Researcher: The surface this nanobody covers spans helices and neighbouring strands of a metalloregulator ArsR/SmtB family transcription factor.

The target sequence is: MSTNAALDAAATAIANPTRRQLIEHLATGPTSVSTLAELLEVTLPAVLKQLGILERAGIVARHKTGRVVTVALVPGSLAPLQEWALQSHLFWTGHLDRFAAHVSPTRPETGPK

The starting nanobody is: QVQLQESGGGLVQAGGSLRLSCTVSGRTSNTDGMGWFRQAAGKGREFVAAMSWDDGSTYHTDSVKGRFTISKDSAKNTMYLQMNSLKPEDTAVYYCAHSWLDDGLGDEEMYINWGQGTQVTVSS

Numbering runs sequentially along each chain, without an antibody scheme. How do the two meet?

Modeller: Every structure and binding outcome here comes from calculation, not from measurement. The target offers a nonpolar patch, including V33, L44, P45, L48, L51, V69 and V71, bordered by charged residues such as E55, R56, R62, K64 and R67. The binder's CDR3 covers the patch with W100, L101, M110 and I112, while D32 in CDR1 forms a salt bridge with target R62. This design is the first baseline, the design each round builds on and is compared with.

Researcher: What happens in the first round, with W100→L and E109→D in CDR3?

Modeller: The pair is predicted to stabilize the complex and becomes the baseline. Binder W100 lies against target V33, L48, L51, E55, R62 and V71. The smaller leucine keeps L48, L51 and R62 and adds a backbone hydrogen bond to R62. Binder D109 rests on target P45, which the glutamate only grazes, and binder T31 gains a hydrogen bond to R62. Closer seating may offset the lost ring, but neither replacement can be credited alone.

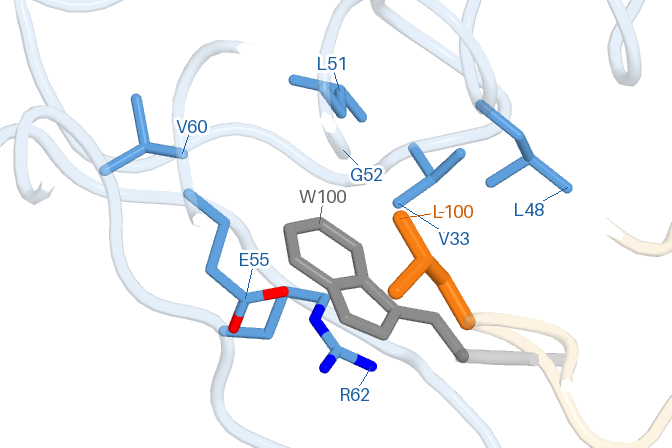
W100→L is shown near target L48, L51 and R62, with the old side chain gray, the new one orange and target residues blue. In every panel, a dashed line is a polar contact in that particular model; some don't hold up in repeat predictions, and the text doesn't count them.

Researcher: What about D102→E, also in CDR3?

Modeller: It is predicted to diminish binding sharply, so the baseline stands. Binder D102 forms a salt bridge with target K64, and with glutamate the binder finds no reliable placement. The charge is the same and the side chain just one carbon longer, which suggests that the reach of this acid matters.

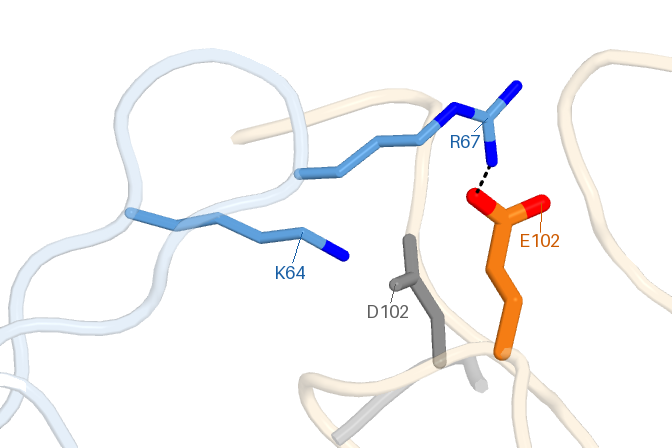
D102→E is shown with target K64 and R67.

Researcher: And R27→Y in CDR1 with L100→W?

Modeller: Predicted binding is essentially unchanged, and the baseline stays. Binder R27 has no lasting target contact, whereas tyrosine leans on target R62. Tryptophan regains target E55 and V71. However, the hydrogen bonds from the binder's position 100 backbone and T31 to R62 disappear, as does the bridge from binder D102 to target K64. The gains and losses may cancel.

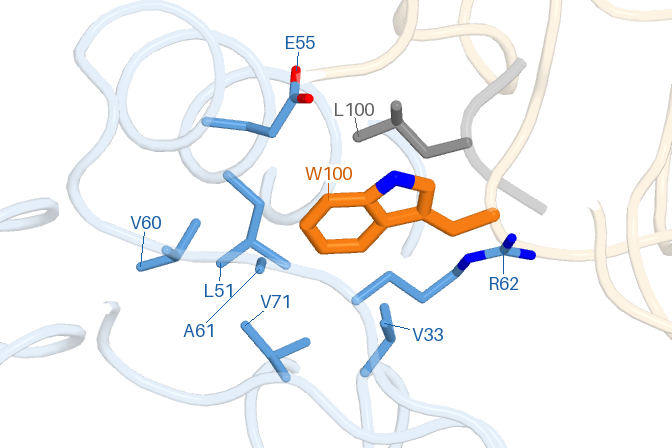
L100→W is shown among target L51, E55, R62 and V71.

Researcher: How does L100→W fare alongside L101→I?

Modeller: This combination is predicted to destabilize the complex and is dropped. In the baseline, binder L100 touches target L48, L51 and R62, and L101 touches V33, L44, L48 and V69. The variant has no dependable pose, so its contacts cannot explain the result or separate the replacements.

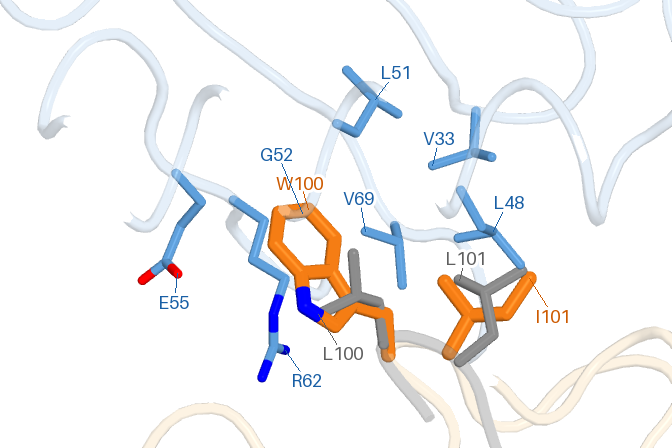
L100→W and L101→I are shown with target V33, L48, L51 and V69.

Researcher: What does R27→Y with L101→I give?

Modeller: Together they are predicted to boost binding, and both enter the baseline. Binder Y27 brushes target E55 and R62, where arginine has no steady contact. Isoleucine meets the same nonpolar residues as leucine, and binder T31 picks up target H63. These small shifts explain little, though removing a positive charge near target R62 could help.

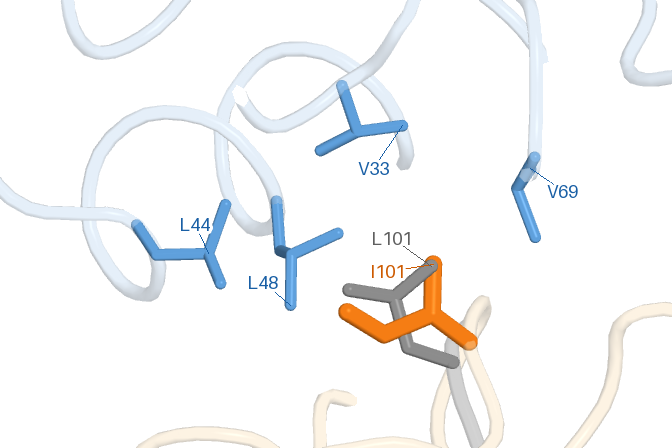
L101→I is shown against target V33, L44, L48 and V69.

Researcher: What about L100→F with D107→G, both in CDR3?

Modeller: A large loss of binding is predicted, and neither is kept. Binder L100 supplies nonpolar contact and a backbone hydrogen bond to target R62, while D107 has no steady target partner. The variant cannot be placed with confidence. Phenylalanine may fit poorly, or glycine may loosen the loop.

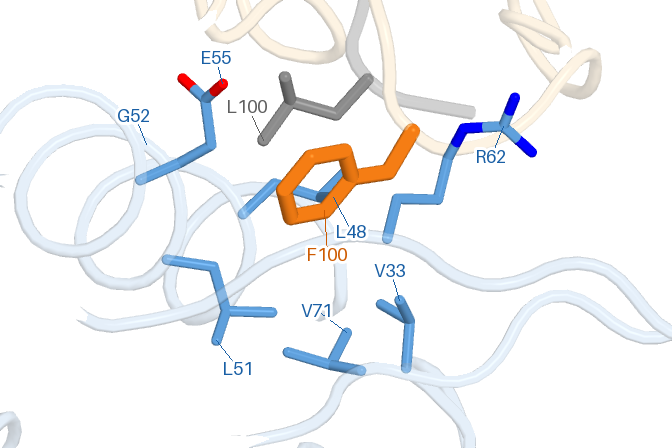
L100→F is shown near target L48, L51, E55 and R62.

Researcher: And S29→I in CDR1 with L100→W?

Modeller: These are predicted to stabilize the complex, making a new baseline. Binder W100 keeps leucine's contacts, including the backbone bond to target R62, extends to G52 and V71, and hydrogen bonds to E55. Tryptophan suits such a boundary, having a broad nonpolar face and a ring NH to donate. Binder S29 only skims R62, and I29 has no steady contact.

Elsewhere, binder Y27 hydrogen bonds to R62, V2 takes over from Q1 against target R56, and I112 reaches K49, while T31 leaves H63 and V69. Given the mixed results with W100, its value appears to depend on the surrounding sequence.

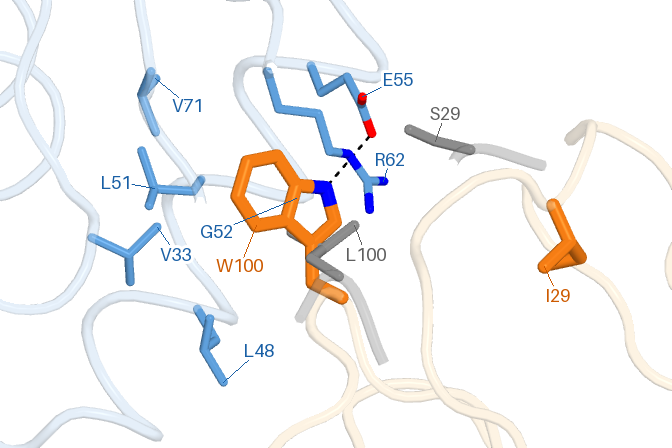
L100→W and S29→I are shown with target L48, L51, G52, E55, R62 and V71.

Researcher: What do S52→D and D54→S do in CDR2?

Modeller: They are predicted to destabilize the complex severely and are discarded. Binder D54 forms a salt bridge with target K64, while S52 sits at the fringe of K64 and R67. No credible pose emerges for the variant. An acid at 52 apparently cannot substitute for one at 54, though it might also do harm itself.

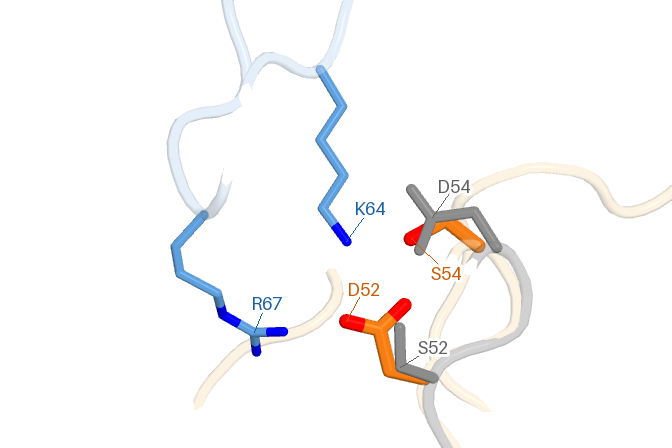
S52→D and D54→S are shown near target K64 and R67, with the variant laid onto the earlier design's pose.

Researcher: What comes of Y27→R with I101→L?

Modeller: Reverting both is predicted to diminish binding, so Y27 and I101 stay. Binder Y27 hydrogen bonds to target E55 and R62, whereas arginine makes a salt bridge with E55 alone. Leucine adds target L44 to isoleucine's L48 and V69. Binder D32 gains a bridge to target K64, but T31 and D54 no longer rest against that lysine, and V2 leaves R56. New salt bridges evidently do not guarantee a better predicted interface.

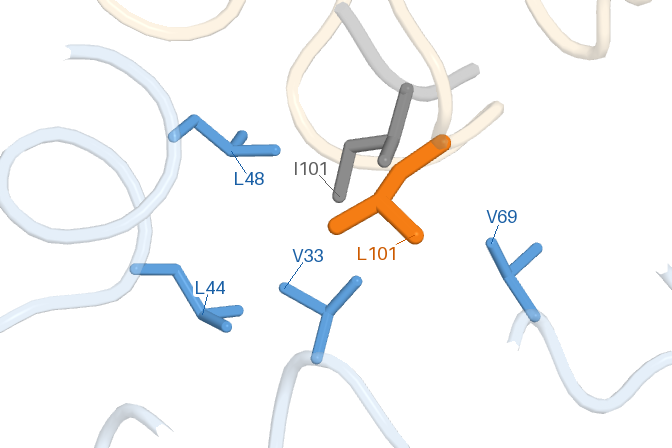
I101→L is shown with target V33, L44, L48 and V69.

Researcher: And Y27→W with D102→N?

Modeller: The prediction is that they greatly diminish binding, and the baseline holds. Binder D102 bridges to target K64 and R67, and its backbone hydrogen bonds to R67. Asparagine has a similar shape but no charge, and tryptophan lacks the hydroxyl that Y27 offers target E55 and R62. Either could matter, and the pose is too uncertain to tell.

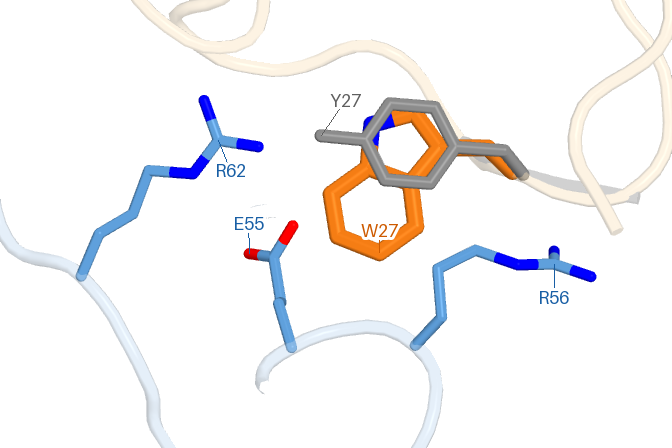
Y27→W is shown near target E55, R56 and R62, with the variant laid onto the earlier design's pose.

Researcher: What about G26→D in CDR1?

Modeller: This single replacement is predicted to boost binding and joins the baseline. Both glycine and aspartate hydrogen bond to target R56 through the backbone, so the contacts do not account for the gain. Longer-range attraction between the acid and the arginine is one possibility, and a less flexible loop is another.

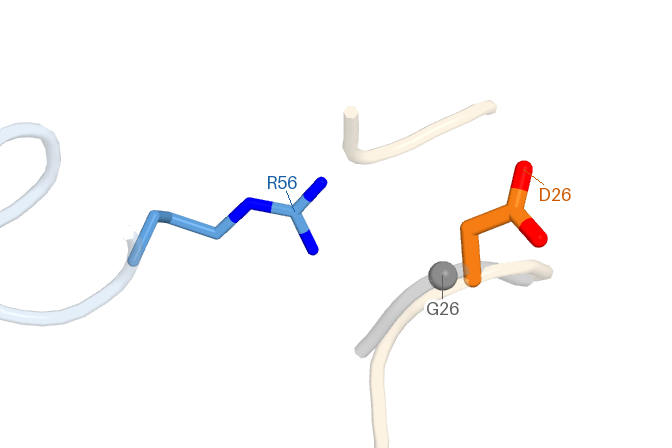
G26→D is shown beside target R56.

Researcher: How do I101→L and D102→L turn out?

Modeller: They are predicted to destabilize the complex markedly, and neither carries forward. Binder L101 again adds target L44. L102 merely lies against target R67, without aspartate's salt bridges to K64 and R67 or its backbone bond. Binder Y27 gains contact with target R62, but hydrogen bonds vanish from D26 to R56 and from T31 and W100 to R62. The lost charge is the likelier cause, although it is not isolated.

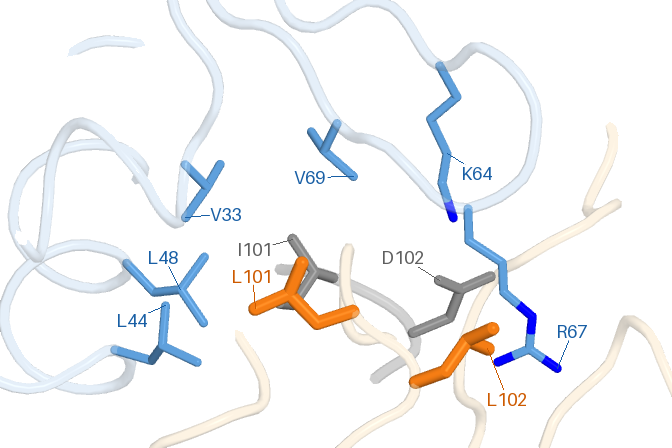
I101→L and D102→L are shown with target L44, L48, K64, R67 and V69.

Researcher: What about Y27→F with D109→Y?

Modeller: Here the pair is predicted to diminish binding substantially, leaving the baseline in place. Without the hydroxyl, binder F27 loses the hydrogen bond to target R62 and has no steady contact. Neighbouring D26 also loses its bond to target R56. Binder Y109 rests on target P45 as aspartate does. This points toward CDR1, without clearing the bulkier residue at 109.

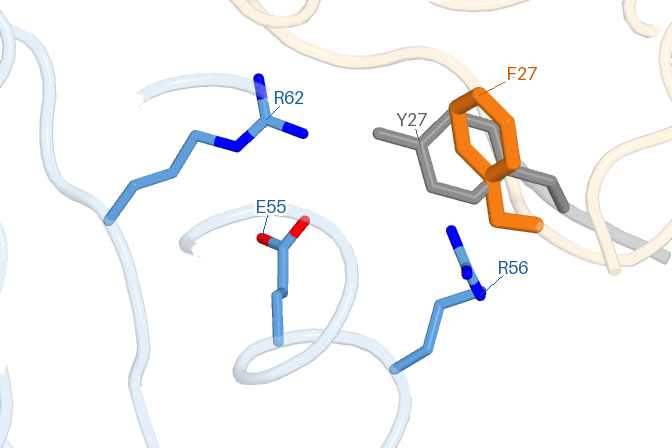
Y27→F is shown near target E55, R56 and R62.

Researcher: And D54→S with W100→F?

Modeller: They are predicted to destabilize the complex strongly and are set aside. Serine cannot make binder D54's salt bridge to target K64. Phenylalanine is smaller than W100 and cannot donate its hydrogen bond to target E55. With no trustworthy pose for the variant, the loss cannot be divided between them.

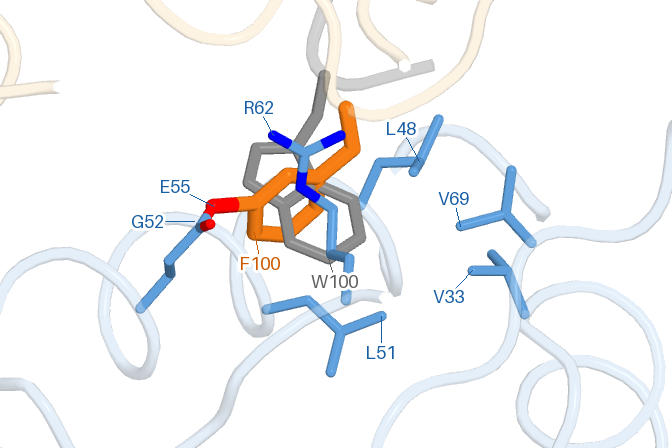
W100→F is shown among target L48, L51, G52, E55 and R62.

Researcher: What does D109→S do alone?

Modeller: It leaves predicted binding about level, and the baseline retains D109. Aspartate lies against target P45, while serine makes only glancing contact. Proline offers no charge to pair with, which may be why this acid is dispensable.

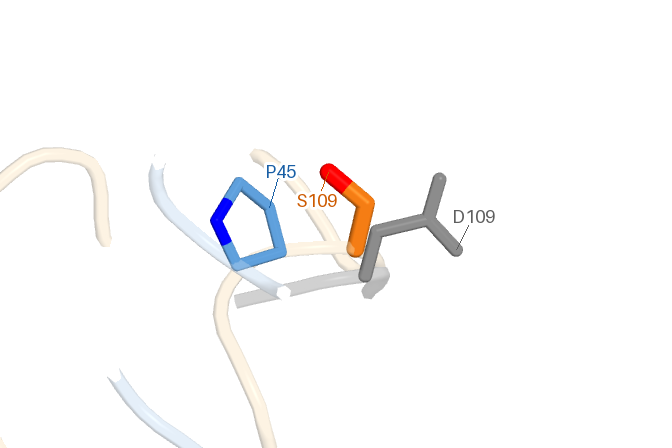
D109→S is shown beside target P45.

Researcher: What about Y27→D with T31→W in CDR1?

Modeller: That pair is predicted to diminish binding steeply and is not adopted. Binder Y27 and T31 both hydrogen bond to target R62, and T31 also touches K64. Neither new residue holds a steady contact. The binder shifts, with V2 and D26 leaving target R56 and W100 leaving G52. Aspartate may be too short, or tryptophan too bulky.

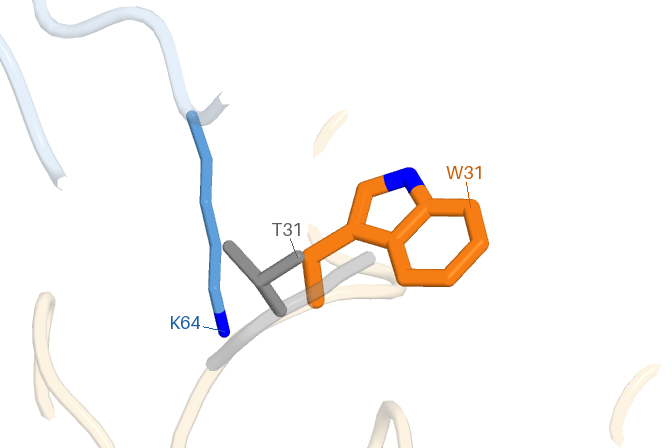
T31→W is shown near target K64, with the old binder laid onto the new pose.

Researcher: Which design comes out best overall?

Modeller: The baseline reached with G26→D, whose sequence is: QVQLQESGGGLVQAGGSLRLSCTVSDYTINTDGMGWFRQAAGKGREFVAAMSWDDGSTYHTDSVKGRFTISKDSAKNTMYLQMNSLKPEDTAVYYCAHSWIDDGLGDEDMYINWGQGTQVTVSS

It differs from the start by G26→D, R27→Y, S29→I, L101→I and E109→D, with W100 restored. It is predicted to bind far better than the start, although confidence in its interface is only moderate.

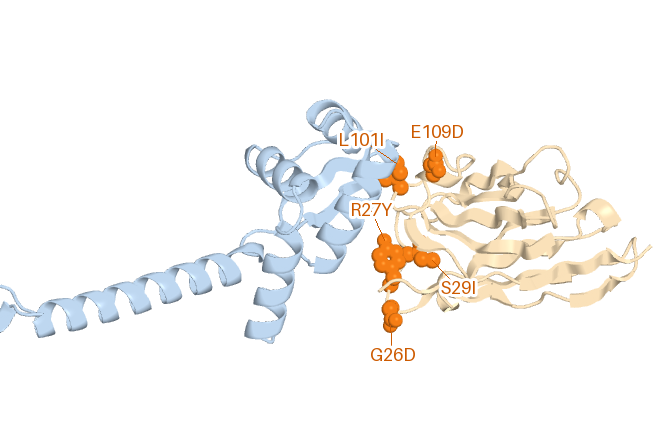
The whole final complex is shown with the target pale blue, the binder pale orange and side chains that differ from the start as orange spheres.

Researcher: So what does this target want from a binder?

Modeller: The predictions favor a nonpolar CDR3 core, with binder W100, I101, M110 and I112 gathered around target L48. W100 also hydrogen bonds to target E55 and R62, though leucine serves there in some backgrounds. Around that core, they favor acids facing the basic rim: binder D32 at target R62, D54 at K64, D55 at R67, D102 at both K64 and R67, and D26 near R56. Binder Y27 and T31 supply hydroxyl-bearing side chains at R62, while position 109 accepts either aspartate or serine.

The clearest thing to avoid is altering D102, where even glutamate is predicted to cost a great deal. The predictions also disfavor removing D54, placing phenylalanine at 100, replacing Y27 or enlarging T31, though that evidence comes only from paired replacements.